Engineer: What is the target?

Analyst: It is a putative signal recognition particle 19 kDa protein from Entamoeba, or possibly one domain of it. The site combines its N-terminal stretch, a second strand, and a neighbouring helix and loop.

Engineer: The target sequence is: MATQQKVDTSRWIVIYPAYIDSELTIAQGRKVSKEVSVKQPNVFDLKKACETLKVNFVLEKQRYSRQQWVMGRVRIQLKDENGVNITSFKNRITLIRAVAESVKNAREEAAKAQPAKKVGKK

The starting binder, a 116-residue nanobody, is: EVQLVESGGGLVQAGGSLRLSCAASGSTSDINKMGWYRQAPGKQRVVVASIFSSGSTNYSNSVKGRFTISRDNAKNTVYLQMNSLKPEDTAVYYCWLWKFTGWLYWGQGTQVTVSS

Predicted starting complex, target first:
């Protein structure tokens, strides 16, 4: 019996940081409203959101063809190998919106936990 | 390469408790989550519980409220506290570890037998 394997993620939902970037237009890749988006999201924002939402995910280091500085994306499992939805999220856009809201909430909570210790007073 | 070593299995009467441990060694960077699945004779393996490196947990409905998964991140070790055991919990329990790269590893398993 093998003690390792690579999980097949080819049918999982791909989410890029650009999908939830409030500084991008829809034409530039944003998929949700600016109200639920954040500035300059990164793959680690997406990772934390996936952990909070308790979904199965993997990270991939890939560049978009037009943005060589983008370091990654996530793949998120909505359905099991039999096609049965294993999450509370109905579809791709609902999942992206939930990820965006989770990233926004996490950033707001992080801002509360770090008082303005580097305020530009001087 | 990752090695997983399970321990803590055994024979217990219904209603009893067991605590499983699983220590990970080797190339343990990039851990996404760890967890347990079990396989009873003649049945398919099923996921029992999992825990992300962040501490977030998932449980199957059949064990919610009875089993608790926890982890020690510094030691890359996970524990499964199994309370109120039932004969239907009888199975080989396998520890597994999932990396962010999509690689999944599992151990040799530890037998849990719950007698009526």
């Amino acid at each position: 019996m093998a003690t390792q394997q690579k999980v097949d993620t080819s049918r999982w939902i791909v989410i890029y940081p650009a999908y939830i970037d409030s500084e991008l237009t829809i034409a530039q890749g944003r998929k949700v409203s600016k109200e639920v988006s954040v500035k300059q999201p990164n793959v680690f924002d997406l990772k934390k959101a996936c952990e909070t939402l308790k979904v199965n995910f993997v990270l991939e280091k890939q560049r978009y063809s037009r943005q060589q500085w983008v370091m990654g994306r996530v793949r998120i499992q909505l359905k099991d190998e039999n096609g049965v939805n294993i999450t509370s999220f109905k579809n791709r856009i609902t999942l992206i919106r939930a990820v965006a809201e989770s990233v926004k909430n996490a950033r707001e909570e992080a801002a509360k936990a770090q008082p303005a210790k580097k305020v530009g007073k001087k | 390469e990752v090695q997983l070593v399970e321990s803590g299995g055994g024979l217990v009467q219904a209603g009893g408790s067991l605590r499983l441990s699983c220590a990970a060694s080797g190339s343990t960077s990039d851990i996404n989550k760890m967890g347990w699945y079990r396989q009873a004779p003649g049945k398919q393996r099923v996921v029992v519980a999992s825990i992300f490196s962040s501490g977030s947990t998932n449980y199957s409905n059949s064990v919610k409220g009875r089993f608790t998964i926890s982890r020690d991140n510094a030691k890359n070790t996970v524990y499964l506290q199994m309370n109120s055991l039932k004969p239907e919990d009888t199975a080989v329990y396998y520890c597994w570890l999932w990396k962010f790269t999509g690689w999944l590893y599992w151990g040799q398993g530890t037998q849990v037998t719950v007698s009526s």

Analyst: Numbering runs sequentially along each chain, with no antibody scheme. Every structure and binding effect here is computed, and none is measured.

Engineer: The first swap is p.Asn58Glu, in CDR2, where asparagine rests against target Lys54. Does binding survive intact?

Analyst: No, it is predicted to weaken. Glutamate only grazes Lys54, and binder Ser56 loses its hydrogen bond to target Glu51's backbone. Opposite charges apparently gain little without a close pairing.

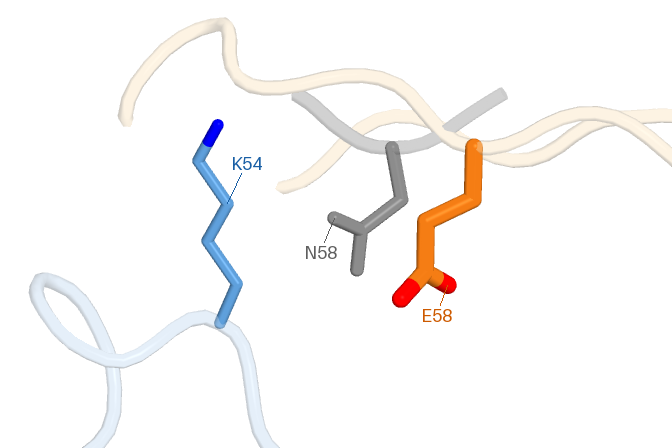
The p.Asn58Glu swap beside target Lys54, with the old side chain gray, the new one orange and target residues blue. The close-ups each come from a single predicted structure, whose polar contacts are dashed; the description keeps to bonds found in a majority of the models.

Engineer: Phe52, in CDR2, lies against target Glu51, Lys54 and Phe57. How does p.Phe52Ile alter recognition?

Analyst: Predicted recognition worsens. Isoleucine reaches only Glu51, and binder Ser56 and Asn58 lose contacts too. A broad ring is probably needed to span this patch.

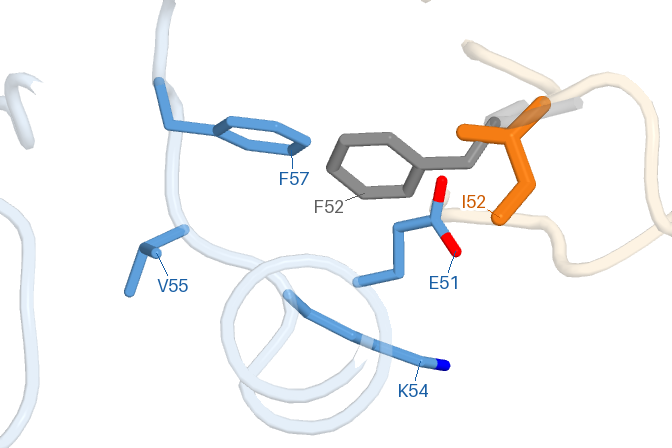
The p.Phe52Ile swap with target Glu51, Lys54, Val55 and Phe57.

Engineer: The binder's Ser54, in CDR2, brushes target Glu51. Identify the impact of p.Ser54Lys on binding strength.

Analyst: Computed strength decreases. Lysine lies against Glu51 without a salt bridge, and binder Ser56 loses its backbone partner there. Nearby target lysines may disfavor another positive charge.

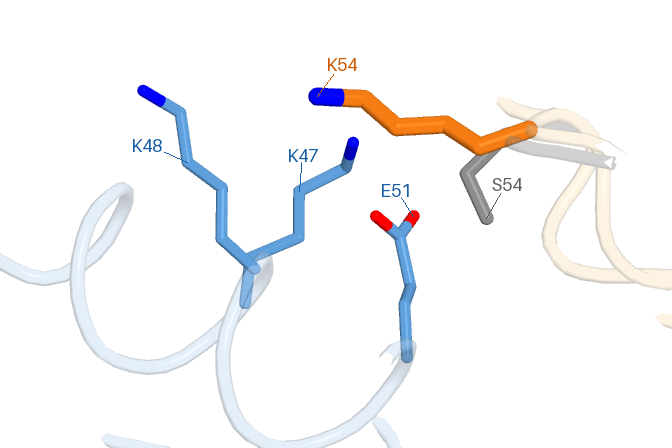
The p.Ser54Lys swap with target Lys47, Lys48 and Glu51.

Engineer: Asn32, in CDR1, touches target Phe57 and hydrogen-bonds to its backbone. Does binding withstand p.Asn32Lys?

Analyst: No, it is predicted to weaken sharply. No reliable bound arrangement emerges, so the new contacts are unknown. Plausibly, a long, charged chain cannot replace a short amide fitted against a strand.

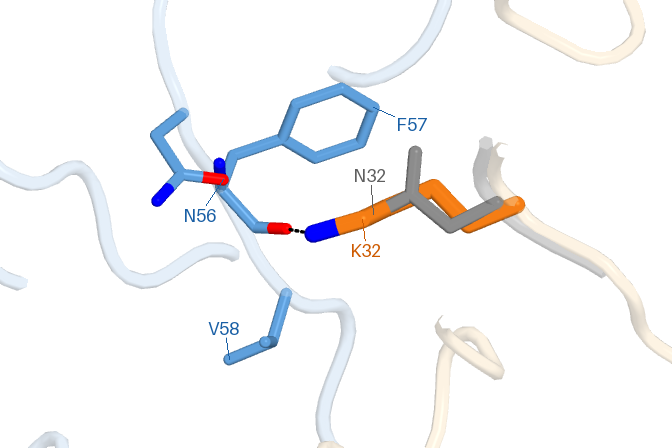
The p.Asn32Lys swap with target Asn56, Phe57 and Val58.

Engineer: Phe100, in CDR3, contacts target Lys47, Phe57 and Leu59, with a backbone hydrogen bond to Leu59. What does p.Phe100Leu do to recognition?

Analyst: Predicted recognition improves, making this the best design so far. Leucine keeps all those contacts, so they do not explain the gain. A smaller hydrophobic group may simply fit more comfortably.

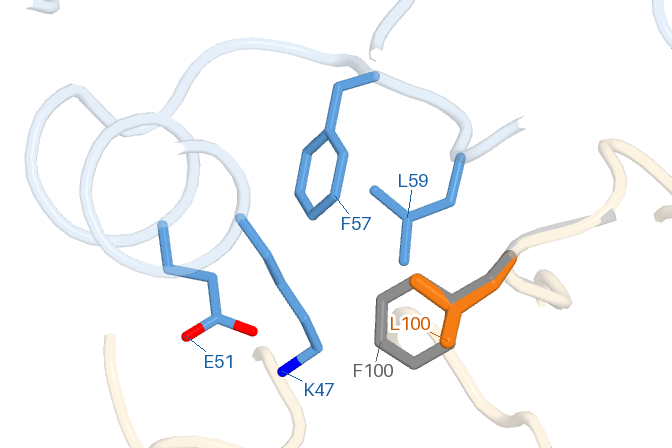
The p.Phe100Leu swap with target Lys47, Glu51, Phe57 and Leu59.

Engineer: Building on that, what is the impact of p.Trp103Asp? This CDR3 tryptophan covers target Gln4, Gln5 and Lys6.

Analyst: Modelled binding strength decreases. Aspartate forms a salt bridge with Lys6 but gives up the packing, and binder Ser54 loses a hydrogen bond it now makes to target Glu51. One charge pair seems a poor trade for the ring's surface.

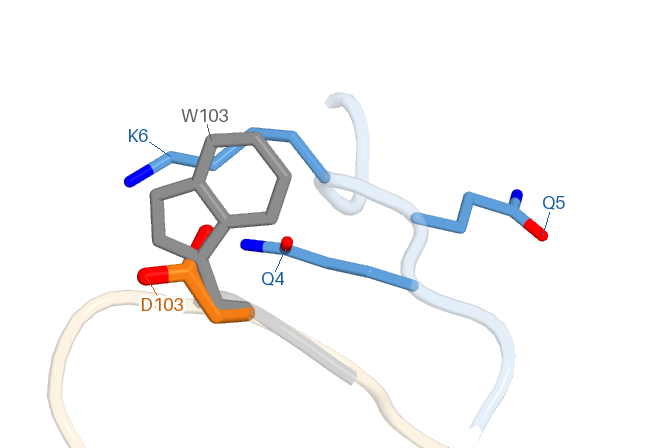
The p.Trp103Asp swap with target Gln4, Gln5 and Lys6.

Engineer: Neighbouring Leu104 pairs its backbone with target Gln5 and leans on Val7. Does binding survive p.Leu104Ile?

Analyst: Yes, it is predicted to stay about the same. Isoleucine preserves both interactions, so either branching pattern seems to serve. With no gain, leucine stays.

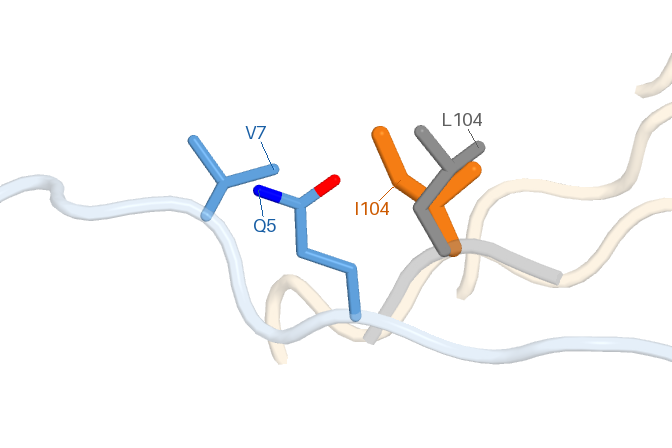
The p.Leu104Ile swap with target Gln5 and Val7.

Engineer: Tyr105, also in CDR3, sits against target Gln4. How does p.Tyr105Ser alter recognition?

Analyst: Predicted recognition is essentially unchanged. Serine only skims target Thr3 and Gln4, suggesting that the ring contributes little. The swap is not kept.

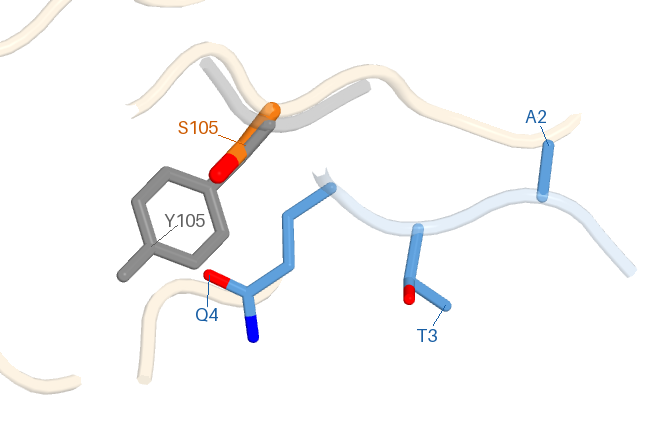
The p.Tyr105Ser swap with target Ala2, Thr3 and Gln4.

Engineer: Ser56, in CDR2, hydrogen-bonds to target Glu51's backbone. Identify the impact of p.Ser56Ile.

Analyst: Predicted binding strength increases, and the swap joins Leu100 in the best design so far. Isoleucine trades the hydrogen bond for packing against target Glu51 and Lys54. Charged residues have hydrocarbon stems, and covering these probably repays the loss.

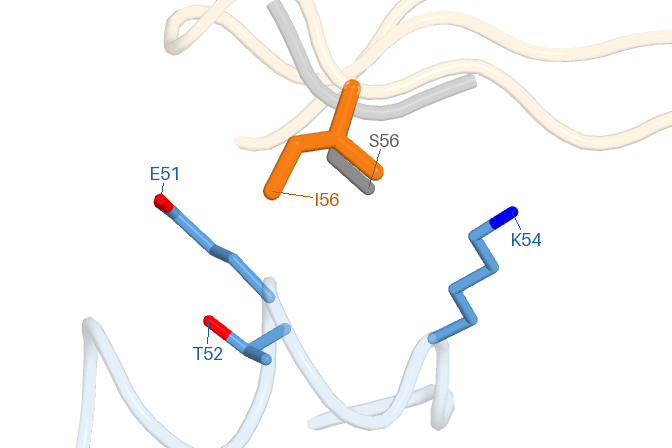
The p.Ser56Ile swap with target Glu51, Thr52 and Lys54.

Engineer: Ser53, in the same loop, grazes target Lys47 and Glu51. Does binding hold after p.Ser53Thr?

Analyst: Yes, the prediction is about level. Threonine makes no consistent target contact, so this position appears peripheral. Serine stays.

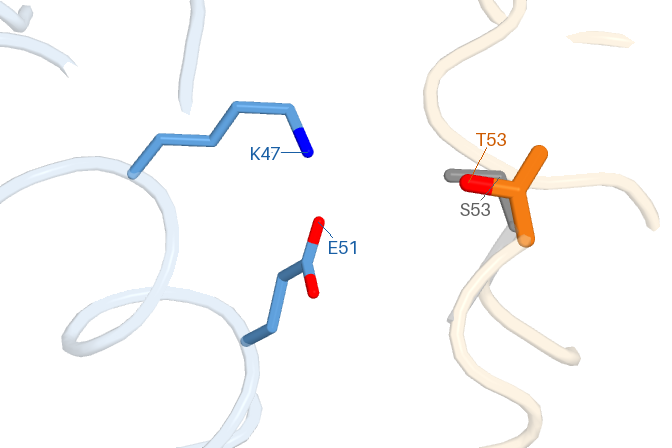
The p.Ser53Thr swap with target Lys47 and Glu51.

Engineer: Gly102, in CDR3, forms a backbone hydrogen bond with target Val7. How does p.Gly102Tyr affect recognition?

Analyst: Predicted recognition worsens greatly. Tyrosine keeps that bond and adds contact with target Lys6, but binder Leu100 comes away from target Phe57. The loop may need glycine's small size or backbone freedom to seat properly.

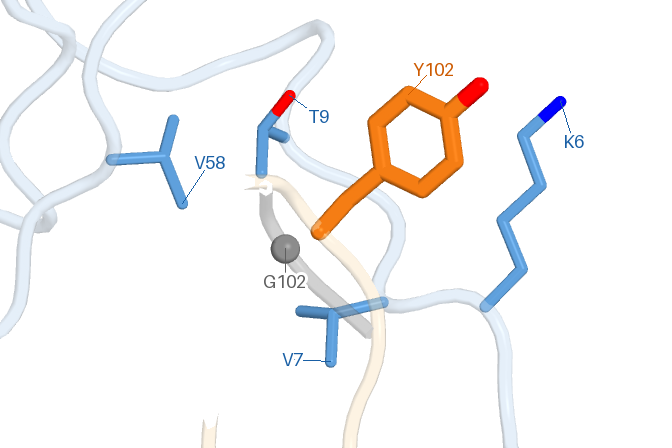
The p.Gly102Tyr swap with target Lys6, Val7, Thr9 and Val58.

Engineer: Trp98, in CDR3, currently meets target Trp12, Asn56 and Val58. What is the impact of p.Trp98Phe?

Analyst: Computed binding strength increases, so Phe98 joins Ile56 and Leu100 in the best design so far. It keeps target Val58, leaves Trp12 and Asn56, and picks up Val7. The smaller side chain may settle more easily beside the two valines.

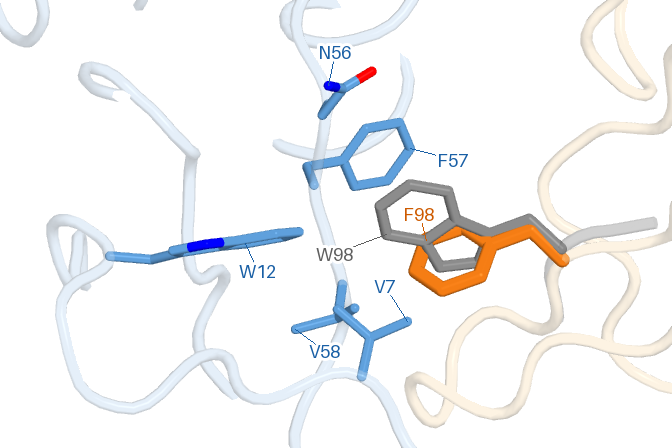
The p.Trp98Phe swap with target Val7, Trp12, Asn56, Phe57 and Val58.

Engineer: Starting from that phenylalanine, against target Val7 and Val58, does binding survive p.Phe98Leu?

Analyst: Yes, it is predicted to remain roughly intact, although leucine makes only glancing contact with target Val7 and Phe57. Shedding tryptophan's bulk may therefore matter more than the ring's packing. Phe98 stays.

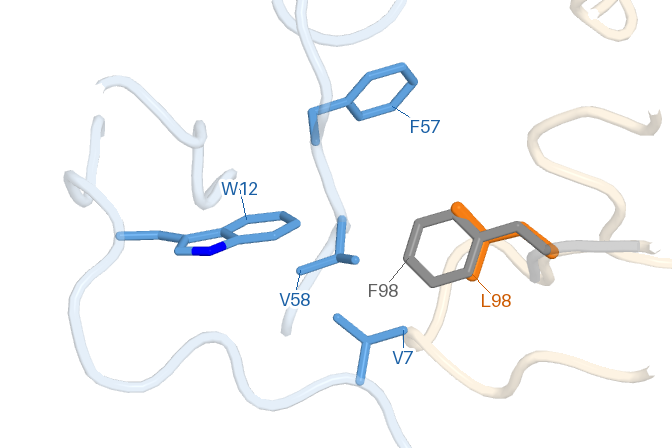
The p.Phe98Leu swap with target Val7, Trp12, Phe57 and Val58.

Engineer: Back at binder Phe52, which spans target Glu51, Lys54 and Phe57, how does p.Phe52His alter recognition?

Analyst: Modelled recognition worsens markedly. Histidine, like isoleucine, retains only Glu51. Its ring is smaller and more polar, so the patch seems to need both breadth and hydrophobicity.

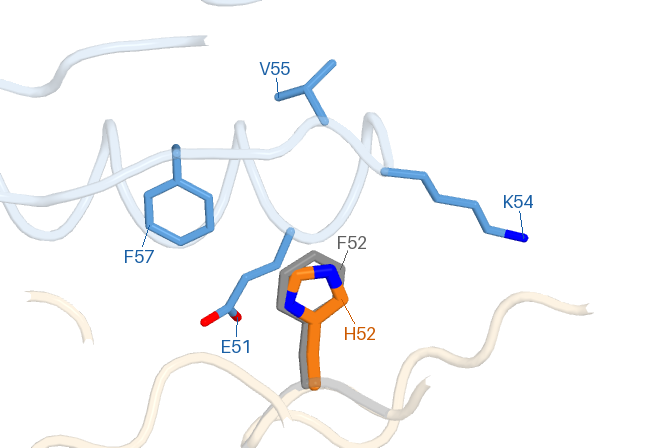
The p.Phe52His swap with target Glu51, Lys54, Val55 and Phe57.

Engineer: Ser29, in CDR1, has no regular target contact. Identify the impact of p.Ser29Phe.

Analyst: Predicted binding strength is essentially unaffected, and the swap is dropped. Phenylalanine finds no steady partner either. Binder Trp106 lets go of target Ala2, apparently at little cost.

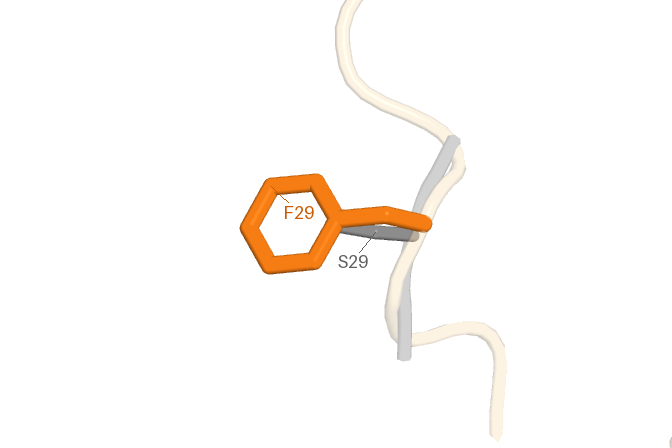
The p.Ser29Phe swap, with no target residue close enough to draw.

Engineer: Adjacent Thr28 also stands clear of the target. Does binding survive p.Thr28Ile?

Analyst: Yes, it is expected to stay about the same, so threonine remains. Isoleucine also lacks a lasting contact. Target Ala2 shifts from binder Trp106 to Val2 and Leu4, suggesting a mobile chain end.

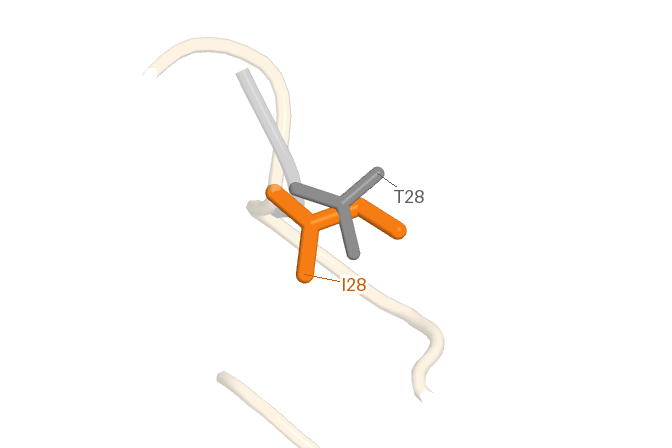
The p.Thr28Ile swap, with no target residue close enough to draw.

Engineer: Binder Ile56 rests on target Glu51 and Lys54. How does p.Ile56Ala change recognition?

Analyst: Predicted recognition worsens. Alanine touches only Lys54, and binder Ser54's hydrogen bond to Glu51 gives way to simple contact. With both serine and alanine trailing isoleucine, hydrophobic bulk looks useful here.

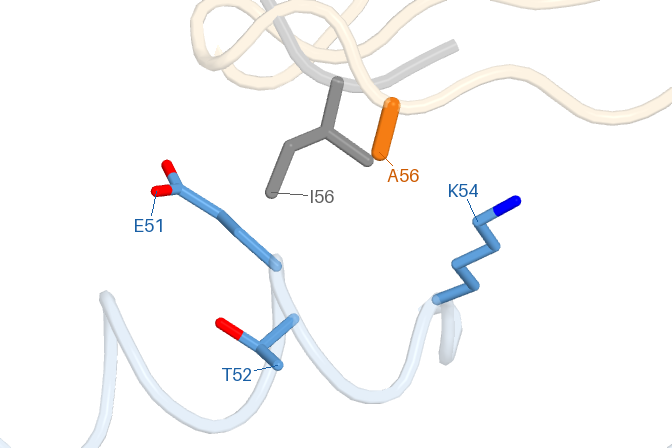
The p.Ile56Ala swap with target Glu51, Thr52 and Lys54.

Engineer: Binder Asn32 still touches target Phe57 and bonds to its backbone. What is the impact of p.Asn32Phe?

Analyst: Computed binding strength falls steeply. Phenylalanine contacts Phe57 but cannot supply the hydrogen bond. Binder Phe52 also loses target Lys54, and binder Leu100 loses target Lys47. Together with the lysine result, this suggests the position needs a compact polar group.

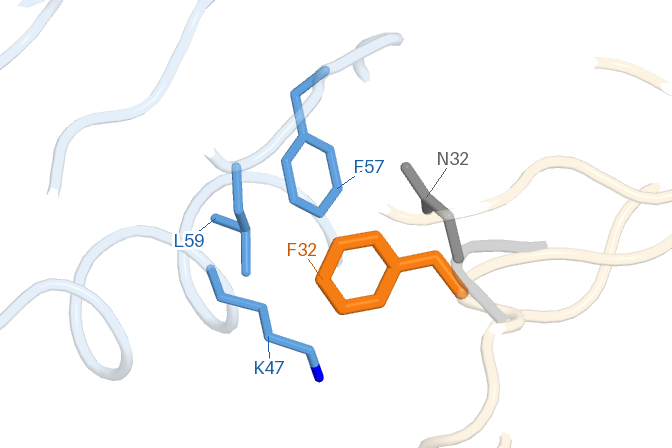
The p.Asn32Phe swap with target Lys47, Phe57 and Leu59.

Engineer: Which design is best overall?

Analyst: The one carrying p.Ser56Ile/p.Trp98Phe/p.Phe100Leu. It is predicted to bind far better than the start, with a confidently modelled interface.

Its sequence is: EVQLVESGGGLVQAGGSLRLSCAASGSTSDINKMGWYRQAPGKQRVVVASIFSSGITNYSNSVKGRFTISRDNAKNTVYLQMNSLKPEDTAVYYCWLFKLTGWLYWGQGTQVTVSS

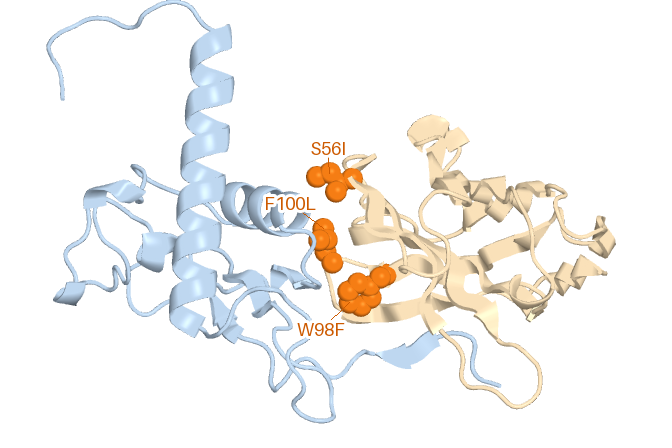
The whole final complex, with the target pale blue, the binder pale orange and side chains that differ from the start as orange spheres.

Engineer: So what does this target want from a binder?

Analyst: The predictions favor a binder that pairs with the target's exposed backbone. Binder Gly102, Leu104 and framework Trp106 run along target Val7, Gln5 and Thr3, while binder Leu100 and Asn32 hydrogen-bond to target Leu59 and Phe57. Binder Lys33 and Thr57 add bonds to target Asn56 and Lys54, though no step tests them.

Among the binder side chains tried, they favor a short amide at 32, glycine at 102 and tryptophan at 103. Phenylalanine at 52 and isoleucine at 56 suit the patch around target Glu51 and Lys54. Moderate hydrophobic size works best at 98, with phenylalanine or leucine, and at 100, with leucine. Positions 28, 29, 53, 104 and 105 tolerate the swaps tried without benefiting.

The predictions argue against adding bulk at 32 or 102, shrinking 52 or 56, and placing charges at 54, 58 or 103 merely because an opposite charge lies nearby.